# Minibinder edits against TsaE

The starting design is a 63-residue minibinder that lays two helices against the tRNA threonylcarbamoyladenosine biosynthesis protein TsaE from Candidatus Berkelbacteria.

Target: MATYYPKNALDTKRIARKLWQNIRQAKIVFLSGPLGAGKTFFVKQLGKVLGIKEEIISPSFQLIKVYSIQNTNLRLVHTDLFRLDIKSQNDFLELFEYLGDEKNIVLIEWGEKIANFIKPKMTIEFSGIKKRKIKVKNLTQICKPDGLANLG

Starting design: NKEALRKEKKRVEKEISAVLERYIEVAYQPPKNGAVKRRKRELFRELKRLLKELFEIIEKLAQ

Co-folded model of the target and the binder:
Amino acid sequence: MATYYPKNALDTKRIARKLWQNIRQAKIVFLSGPLGAGKTFFVKQLGKVLGIKEEIISPSFQLIKVYSIQNTNLRLVHTDLFRLDIKSQNDFLELFEYLGDEKNIVLIEWGEKIANFIKPKMTIEFSGIKKRKIKVKNLTQICKPDGLANLG
Amino acid sequence: NKEALRKEKKRVEKEISAVLERYIEVAYQPPKNGAVKRRKRELFRELKRLLKELFEIIEKLAQ
Repeated sequence: MATYYPKNALDTKRIARKLWQNIRQAKIVFLSGPLGAGKTFFVKQLGKVLGIKEEIISPSFQLIKVYSIQNTNLRLVHTDLFRLDIKSQNDFLELFEYLGDEKNIVLIEWGEKIANFIKPKMTIEFSGIKKRKIKVKNLTQICKPDGLANLG
Repeated sequence: NKEALRKEKKRVEKEISAVLERYIEVAYQPPKNGAVKRRKRELFRELKRLLKELFEIIEKLAQ
């Protein structure tokens, strides 16, 4: 568990760079915290770290946005459940399909709304307005007791 | 009657969670082969069926 207090955009970008390997290994990450606490901004800074050329914006009504990570076979999958008024099974099926692809690194803003279905490997908590705070709960455990090797 | 529907909703939600966990486990198995792909498809089909059941319950509760 780690806690950071970014003072500006450069600090947030440095934090995102530091956390990238944990995020990559976790593959499914909840971004939690109140509106305006910096969740989408963190994803924007991570996108810069990853060389993503497209402007990363809140998915809003599109639910899910997918970005290719340069010089890898990985994709950054960004979803924001804030305005999710789920009236259809297709919204869940689309998300579940992305979760079921090992090439996808899935960042879910407001992920607690689906905690009934999914336990993330990592949660990043955003808080504070004047004194921004980023708290990381790293739950990445990939090796299993029965001798399962790295999934390299 | 709505109490029975809420109970059934929770049961279906638990089933979805269990099947989704297995779906993700299978999806992360390397190397991928025909048997792994077939099992992944079967689990996703089960997720689709369970979600349909869930939303039918949700609609009944809204009546």

Binder helix 1 runs across target Phe117, Ile118, Phe96, Leu99 and Gly100, while helix 2 covers a largely hydrophobic stretch from Ile86 to Glu97. All structures and binding effects here are computed, not measured in the laboratory.

Each trial edits the parent sequence, meaning the best binder so far.

## Trial 1

L47A with F55Y gives a predicted loss. In helix 2, Ala47 no longer reaches target Phe96. Tyr55 keeps target Ser88, Gln89 and Phe92 but gives up Ile86 and Lys87. Thinner hydrophobic packing is a plausible cause.

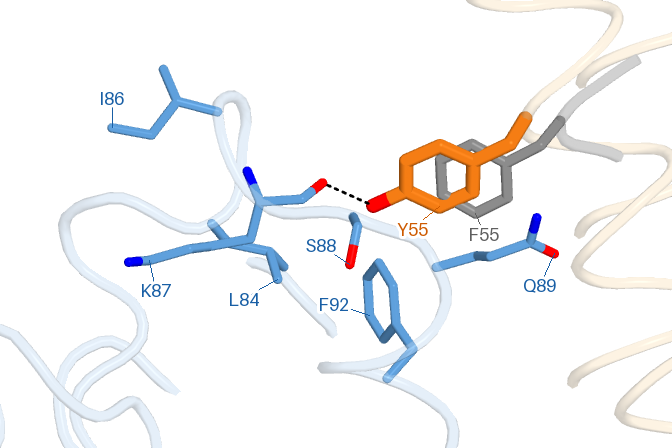
F55Y beside target Ser88, Gln89 and Phe92, with the old side chain gray, the new one orange and target residues blue. Each close-up shows one of several predicted models, with close polar atoms joined by dashes; the text counts only contacts that most of the models share.

## Trial 2

P30D and L47A underperform badly in silico. Loop position 30 has no steady target contact either way, while Ala47 again leaves target Phe96, as does binder Ile16. Uncovering that ring may be costly, and removing proline may loosen the loop.

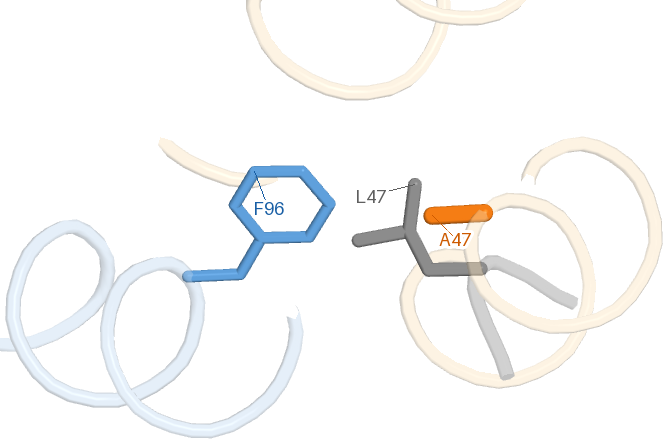
L47A and target Phe96.

## Trial 3

With E13I, I24W and P30M, the design is predicted to bind much more weakly. It has no reliable modelled placement. In the parent, helix 1 residues Glu13 and Ile24 rest on target Phe117 and Leu99 respectively; tryptophan may be too bulky for the latter spot.

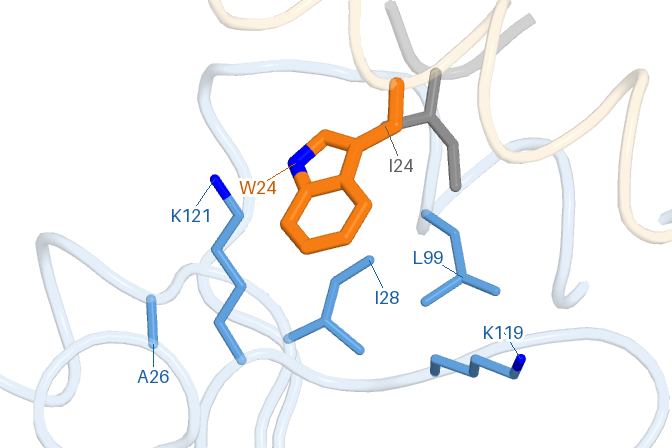
I24W near target Ile28, Leu99 and Lys119.

## Trial 4

S17T, Y28D and K48E bring a large predicted loss. The binding geometry becomes uncertain. The parent's Ser17 contacts target Phe117, and its Lys48 contacts Leu93. Tyr28, ending helix 1, lies against target Lys27 and Glu102 and hydrogen-bonds to the Leu99 backbone. Aspartate lacks that reach and could repel Glu102.

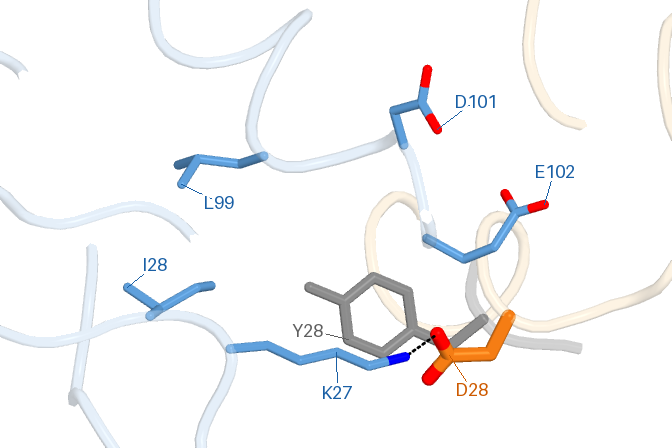
Y28D among target Lys27, Leu99, Asp101 and Glu102.

## Trial 5

E25Q plus A27H is predicted to bind far more weakly. Binder position 25 loses only a glancing contact with target Lys144. Where Ala27 sits against target Gly100, His27 hydrogen-bonds to that backbone and touches Glu102. Binder Tyr28 loses its Leu99 hydrogen bond and Glu102 contact, suggesting that histidine crowds its neighbour.

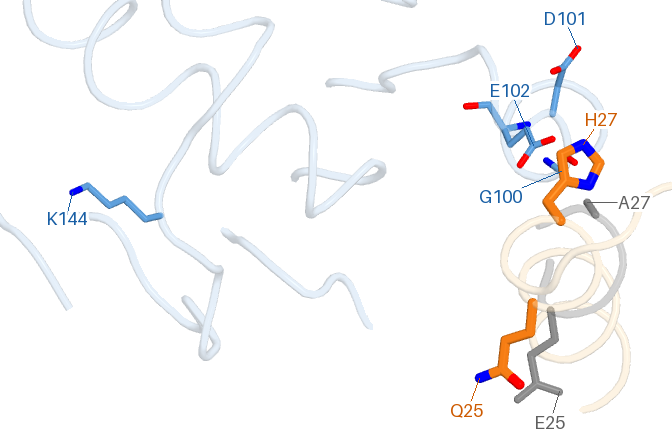
A27H and E25Q with target Gly100, Glu102 and Lys144.

## Trial 6

E13R and Y23W strongly underperform in silico. No dependable complex emerges to explain why. Arginine reverses the charge beside target Phe117, and tryptophan enlarges a helix 1 ring that already lies against target Gly100.

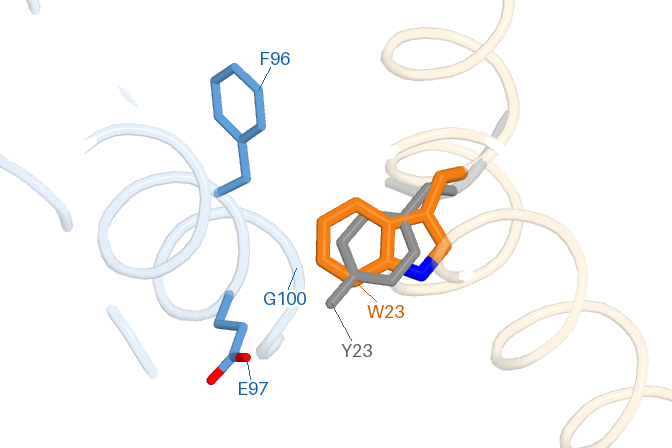
Y23W near target Phe96, Glu97 and Gly100.

## Trial 7

For L20I with I24W, the predicted loss is large. The binder's placement is unresolved. Its original Leu20 bridges target Phe96, Phe117 and Ile118 from mid-helix 1. Isoleucine branches closer to the backbone and may fit poorly, while Trp24 could crowd target Leu99.

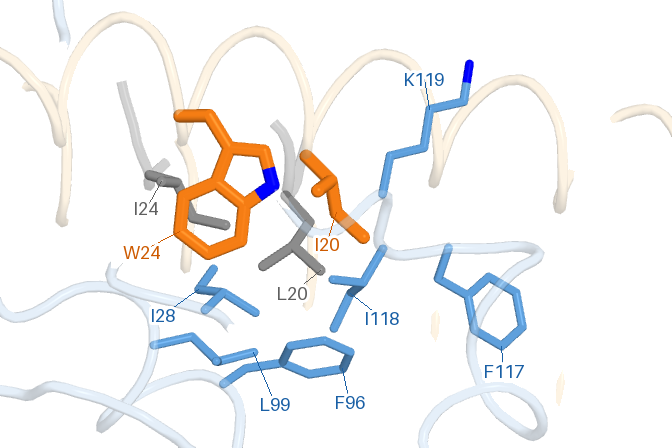
L20I and I24W among target Phe96, Leu99, Phe117 and Ile118.

## Trial 8

E13K and Y28N produce a steep predicted loss. The modelled arrangement is unreliable. Lysine flips the charge near target Phe117, and asparagine is probably too short to replace tyrosine's packing and its hydrogen bond to target Leu99.

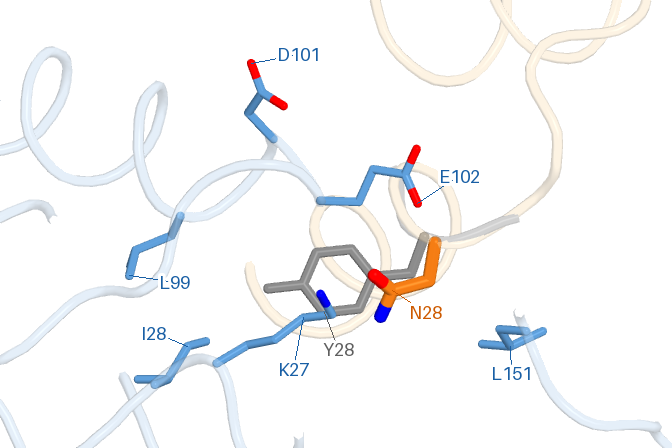
Y28N, laid onto the earlier design's pose, near target Lys27, Leu99 and Glu102.

## Trial 9

The L20F and F44A variant is predicted to bind much more weakly. Phe20 reaches target Ile28 and Leu99 but leaves Phe117. In helix 2, Ala44 gives up all of phenylalanine's packing on target Leu93, Phe96 and Glu97. Extra bulk on one helix apparently cannot replace a ring removed from the other.

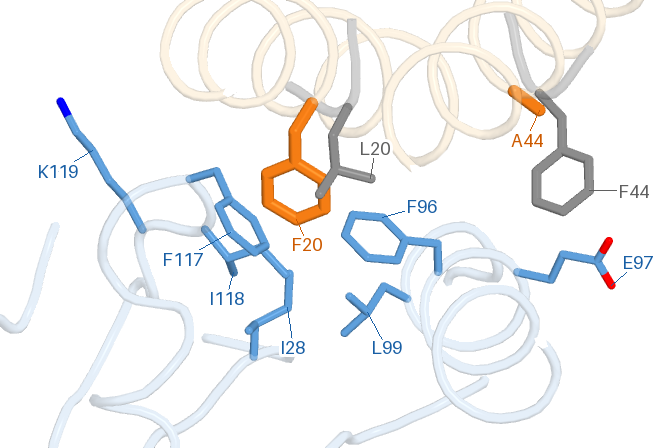
L20F and F44A around target Ile28, Phe96, Leu99 and Phe117.

## Trial 10

I16L with L20W underperforms by a wide margin in silico. Leu16 keeps target Phe117 but drops Phe96, and Trp20 trades Phe117 for Leu99. Binder Glu13 and Ile24 lose their packing and Ser17 its hydrogen bond, as though the larger ring displaces helix 1.

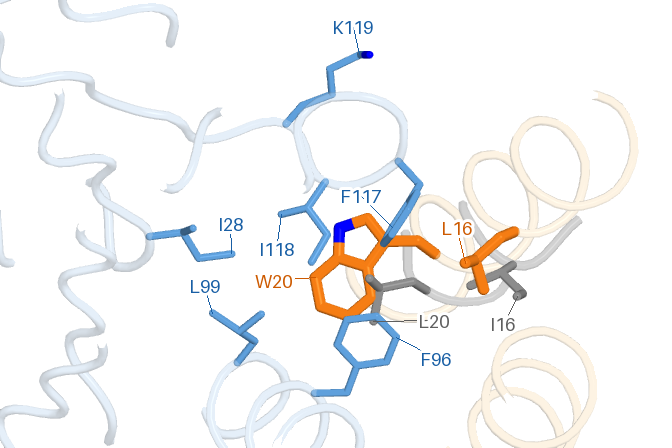
L20W and I16L beside target Phe96, Leu99 and Phe117.

## Trial 11

S17A and Q29A yield a predicted gain, and both are carried into the parent sequence. Ala17 still touches target Phe117 despite losing serine's hydrogen bond to that backbone. Loop position 29 has no steady contact before or after. Alanine favors helices and suits a nonpolar neighbour, but either edit could be responsible.

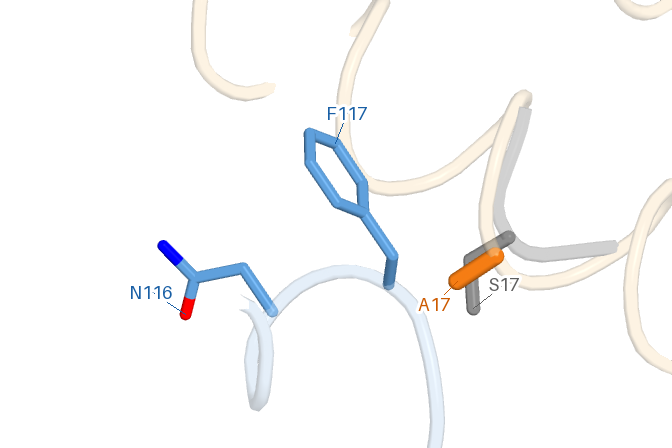
S17A beside target Asn116 and Phe117.

## Trial 12

Together, L20I, K48R and L51F cause a large predicted loss. Ile20 loses target Ile118, while Arg48 retains Leu93. In helix 2, Phe51 keeps target Phe92 and Phe96 but exchanges Leu93 for Phe117. Binder Ile16 and Ile24 also shed contacts, suggesting that the new shapes disturb the hydrophobic core.

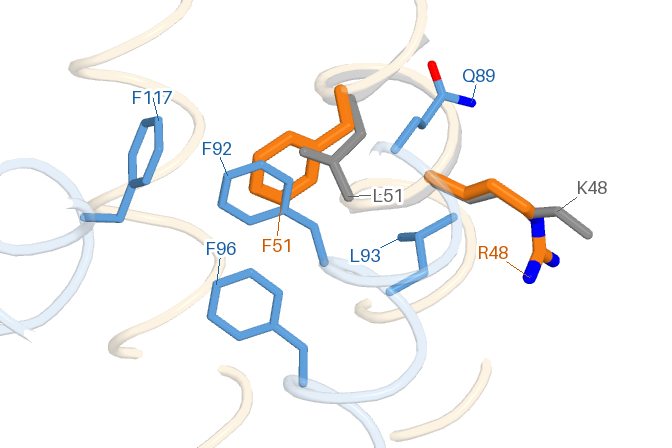
L51F and K48R with target Phe92, Leu93, Phe96 and Phe117.

## Trial 13

Y28K, K52F and F55S are predicted to weaken binding greatly. Lys28 loses target Lys27 and the Leu99 hydrogen bond, and brings a like charge near Lys121. Phe52 lacks the parent's backbone hydrogen bond to target Gln89. Ser55 bonds to Gln89 instead, probably poor compensation for phenylalanine's broad packing.

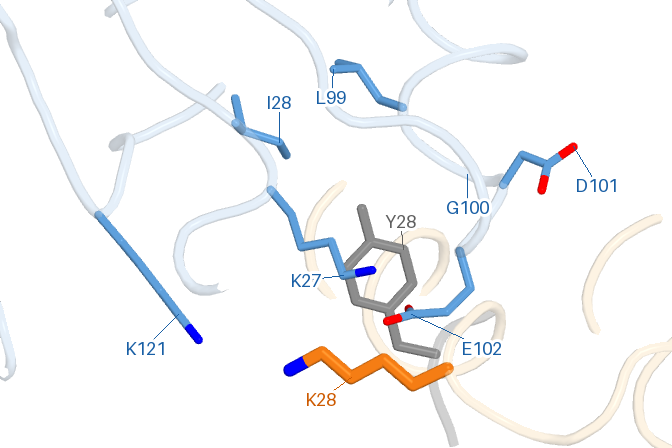
Y28K near target Lys27, Glu102 and Lys121.

## Trial 14

K37I with K48E performs about the same in silico, and the parent sequence stays. Helix 2 position 37 remains without steady contact. Glu48 leans on target Leu93 as lysine does, suggesting that the side chain's carbon stem matters more than its charge.

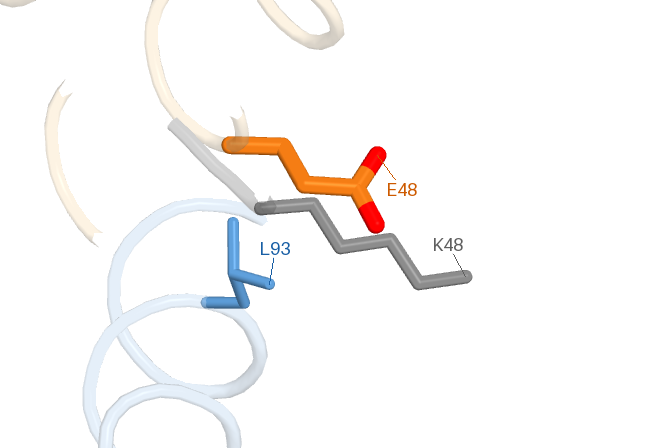
K48E beside target Leu93.

## Trial 15

E13L and A17F lead to a heavy predicted loss. The binder cannot be placed with confidence. Both positions face target Phe117 in the parent, and although more hydrophobic side chains might seem suitable, alanine's spot may have no room for a ring.

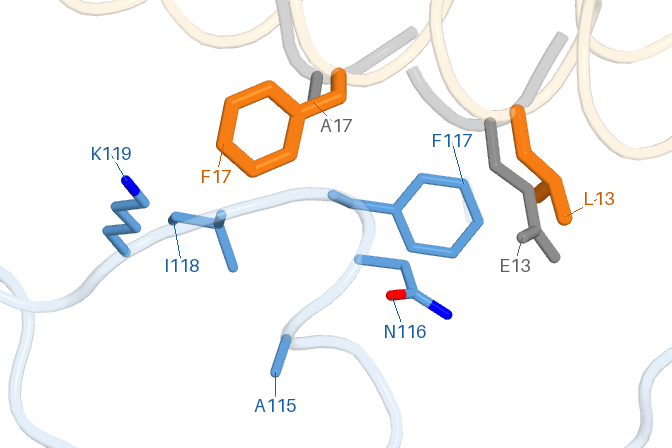
A17F and E13L near target Asn116, Phe117 and Ile118.

## Trial 16

A17W, Y28K and K48F underperform severely in silico. Their contacts are uncertain. Tryptophan could crowd target Phe117, lysine removes the ring beside target Lys27 and Glu102, and phenylalanine adds bulk over target Leu93.

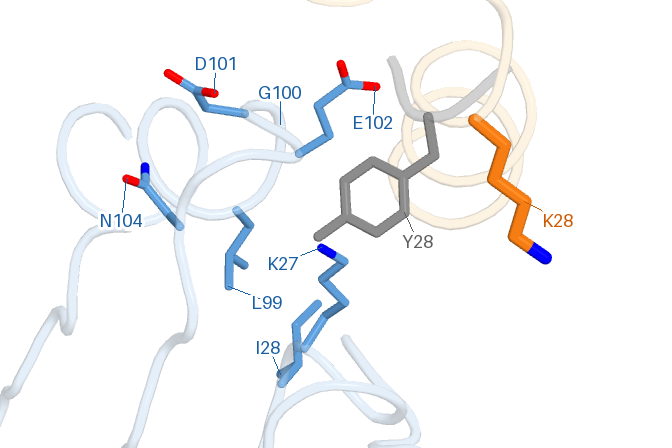
Y28K, laid onto the earlier design's pose, near target Lys27, Leu99 and Glu102.

## Trial 17

With A4M, E25K and P31I, the design is predicted to bind more tightly, and all three join the parent sequence. Positions 4 and 25 in helix 1 and 31 in the loop make no steady target contact before or after. Binder Phe55 even loses target Ile86 and Lys87, so the contacts do not explain the gain.

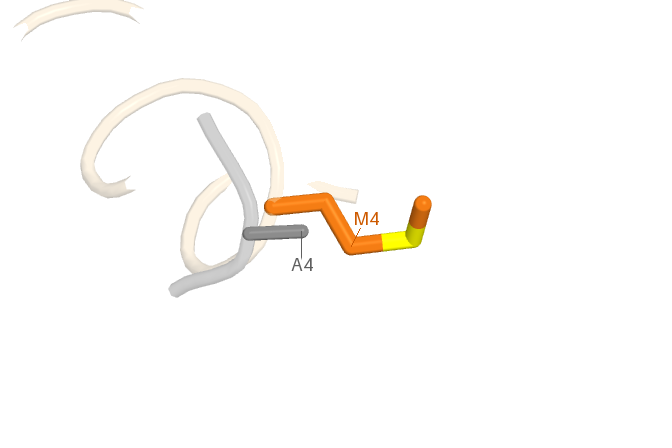
A4M, with no target residue close enough to draw.

## Trial 18

E13K plus L47I is predicted to bind far more weakly. Lys13 still touches target Phe117 and Ile47 still touches Phe96, but binder Ile16 loses Phe96. Charge reversal or altered branching may matter, though such modest contact changes hardly account for the size of the loss.

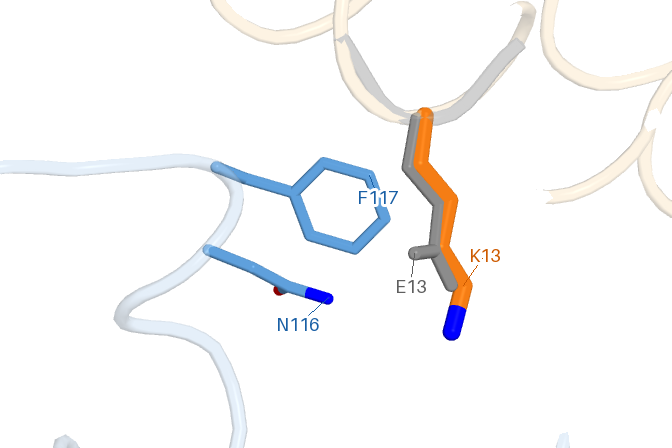
E13K beside target Asn116 and Phe117.

## Trial 19

On this parent sequence, E13K and Y28N again give a large predicted loss. Lys13 retains target Phe117. Asn28 hydrogen-bonds to target Lys27, but tyrosine's packing and its bond to the Leu99 backbone are gone. That looks like a poor exchange, although Lys13 may share the blame.

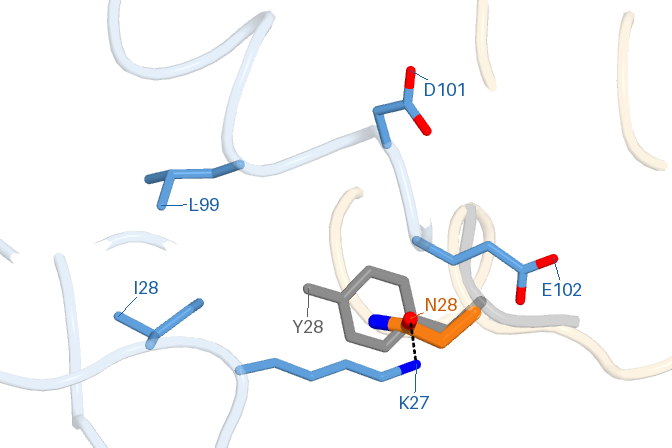
Y28N among target Lys27, Leu99 and Glu102.

## The resulting design

The best design carries A4M, S17A, E25K, Q29A and P31I and far outperforms the start in silico.

Final design: NKEMLRKEKKRVEKEIAAVLERYIKVAYAPIKNGAVKRRKRELFRELKRLLKELFEIIEKLAQ

Its confidently modelled interface keeps the original hydrophobic core and includes a salt bridge from binder Lys32 to target Glu102.

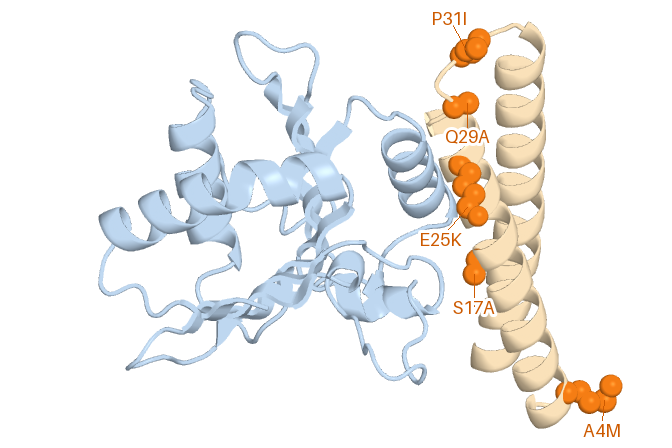
The whole final complex, with the target pale blue, the binder pale orange and side chains that differ from the start as orange spheres.

## What the target wants

The predictions favor close hydrophobic packing around target Phe96 and Phe117, supplied by binder Ile16, Leu20, Phe44, Leu47 and Leu51. Ile24 covers target Leu99, and Phe55 covers Phe92. Binder Tyr23 and a small Ala27 lie against target Gly100, whose backbone hydrogen-bonds to binder Lys40. Tyrosine suits binder position 28, combining a ring for packing with a hydrogen bond to the target's Leu99 backbone. Beside target Phe117, the predictions favor alanine at binder position 17 and keeping Glu13, while position 48 accepts lysine or glutamate.

They disfavor large rings at binder positions 17, 20 and 24, trimming 44, 47 or 55, and replacing Tyr28. Every trial combines edits, so these preferences are inferences. Apart from S17A, the edits kept in predicted gains all lie at positions without steady target contact.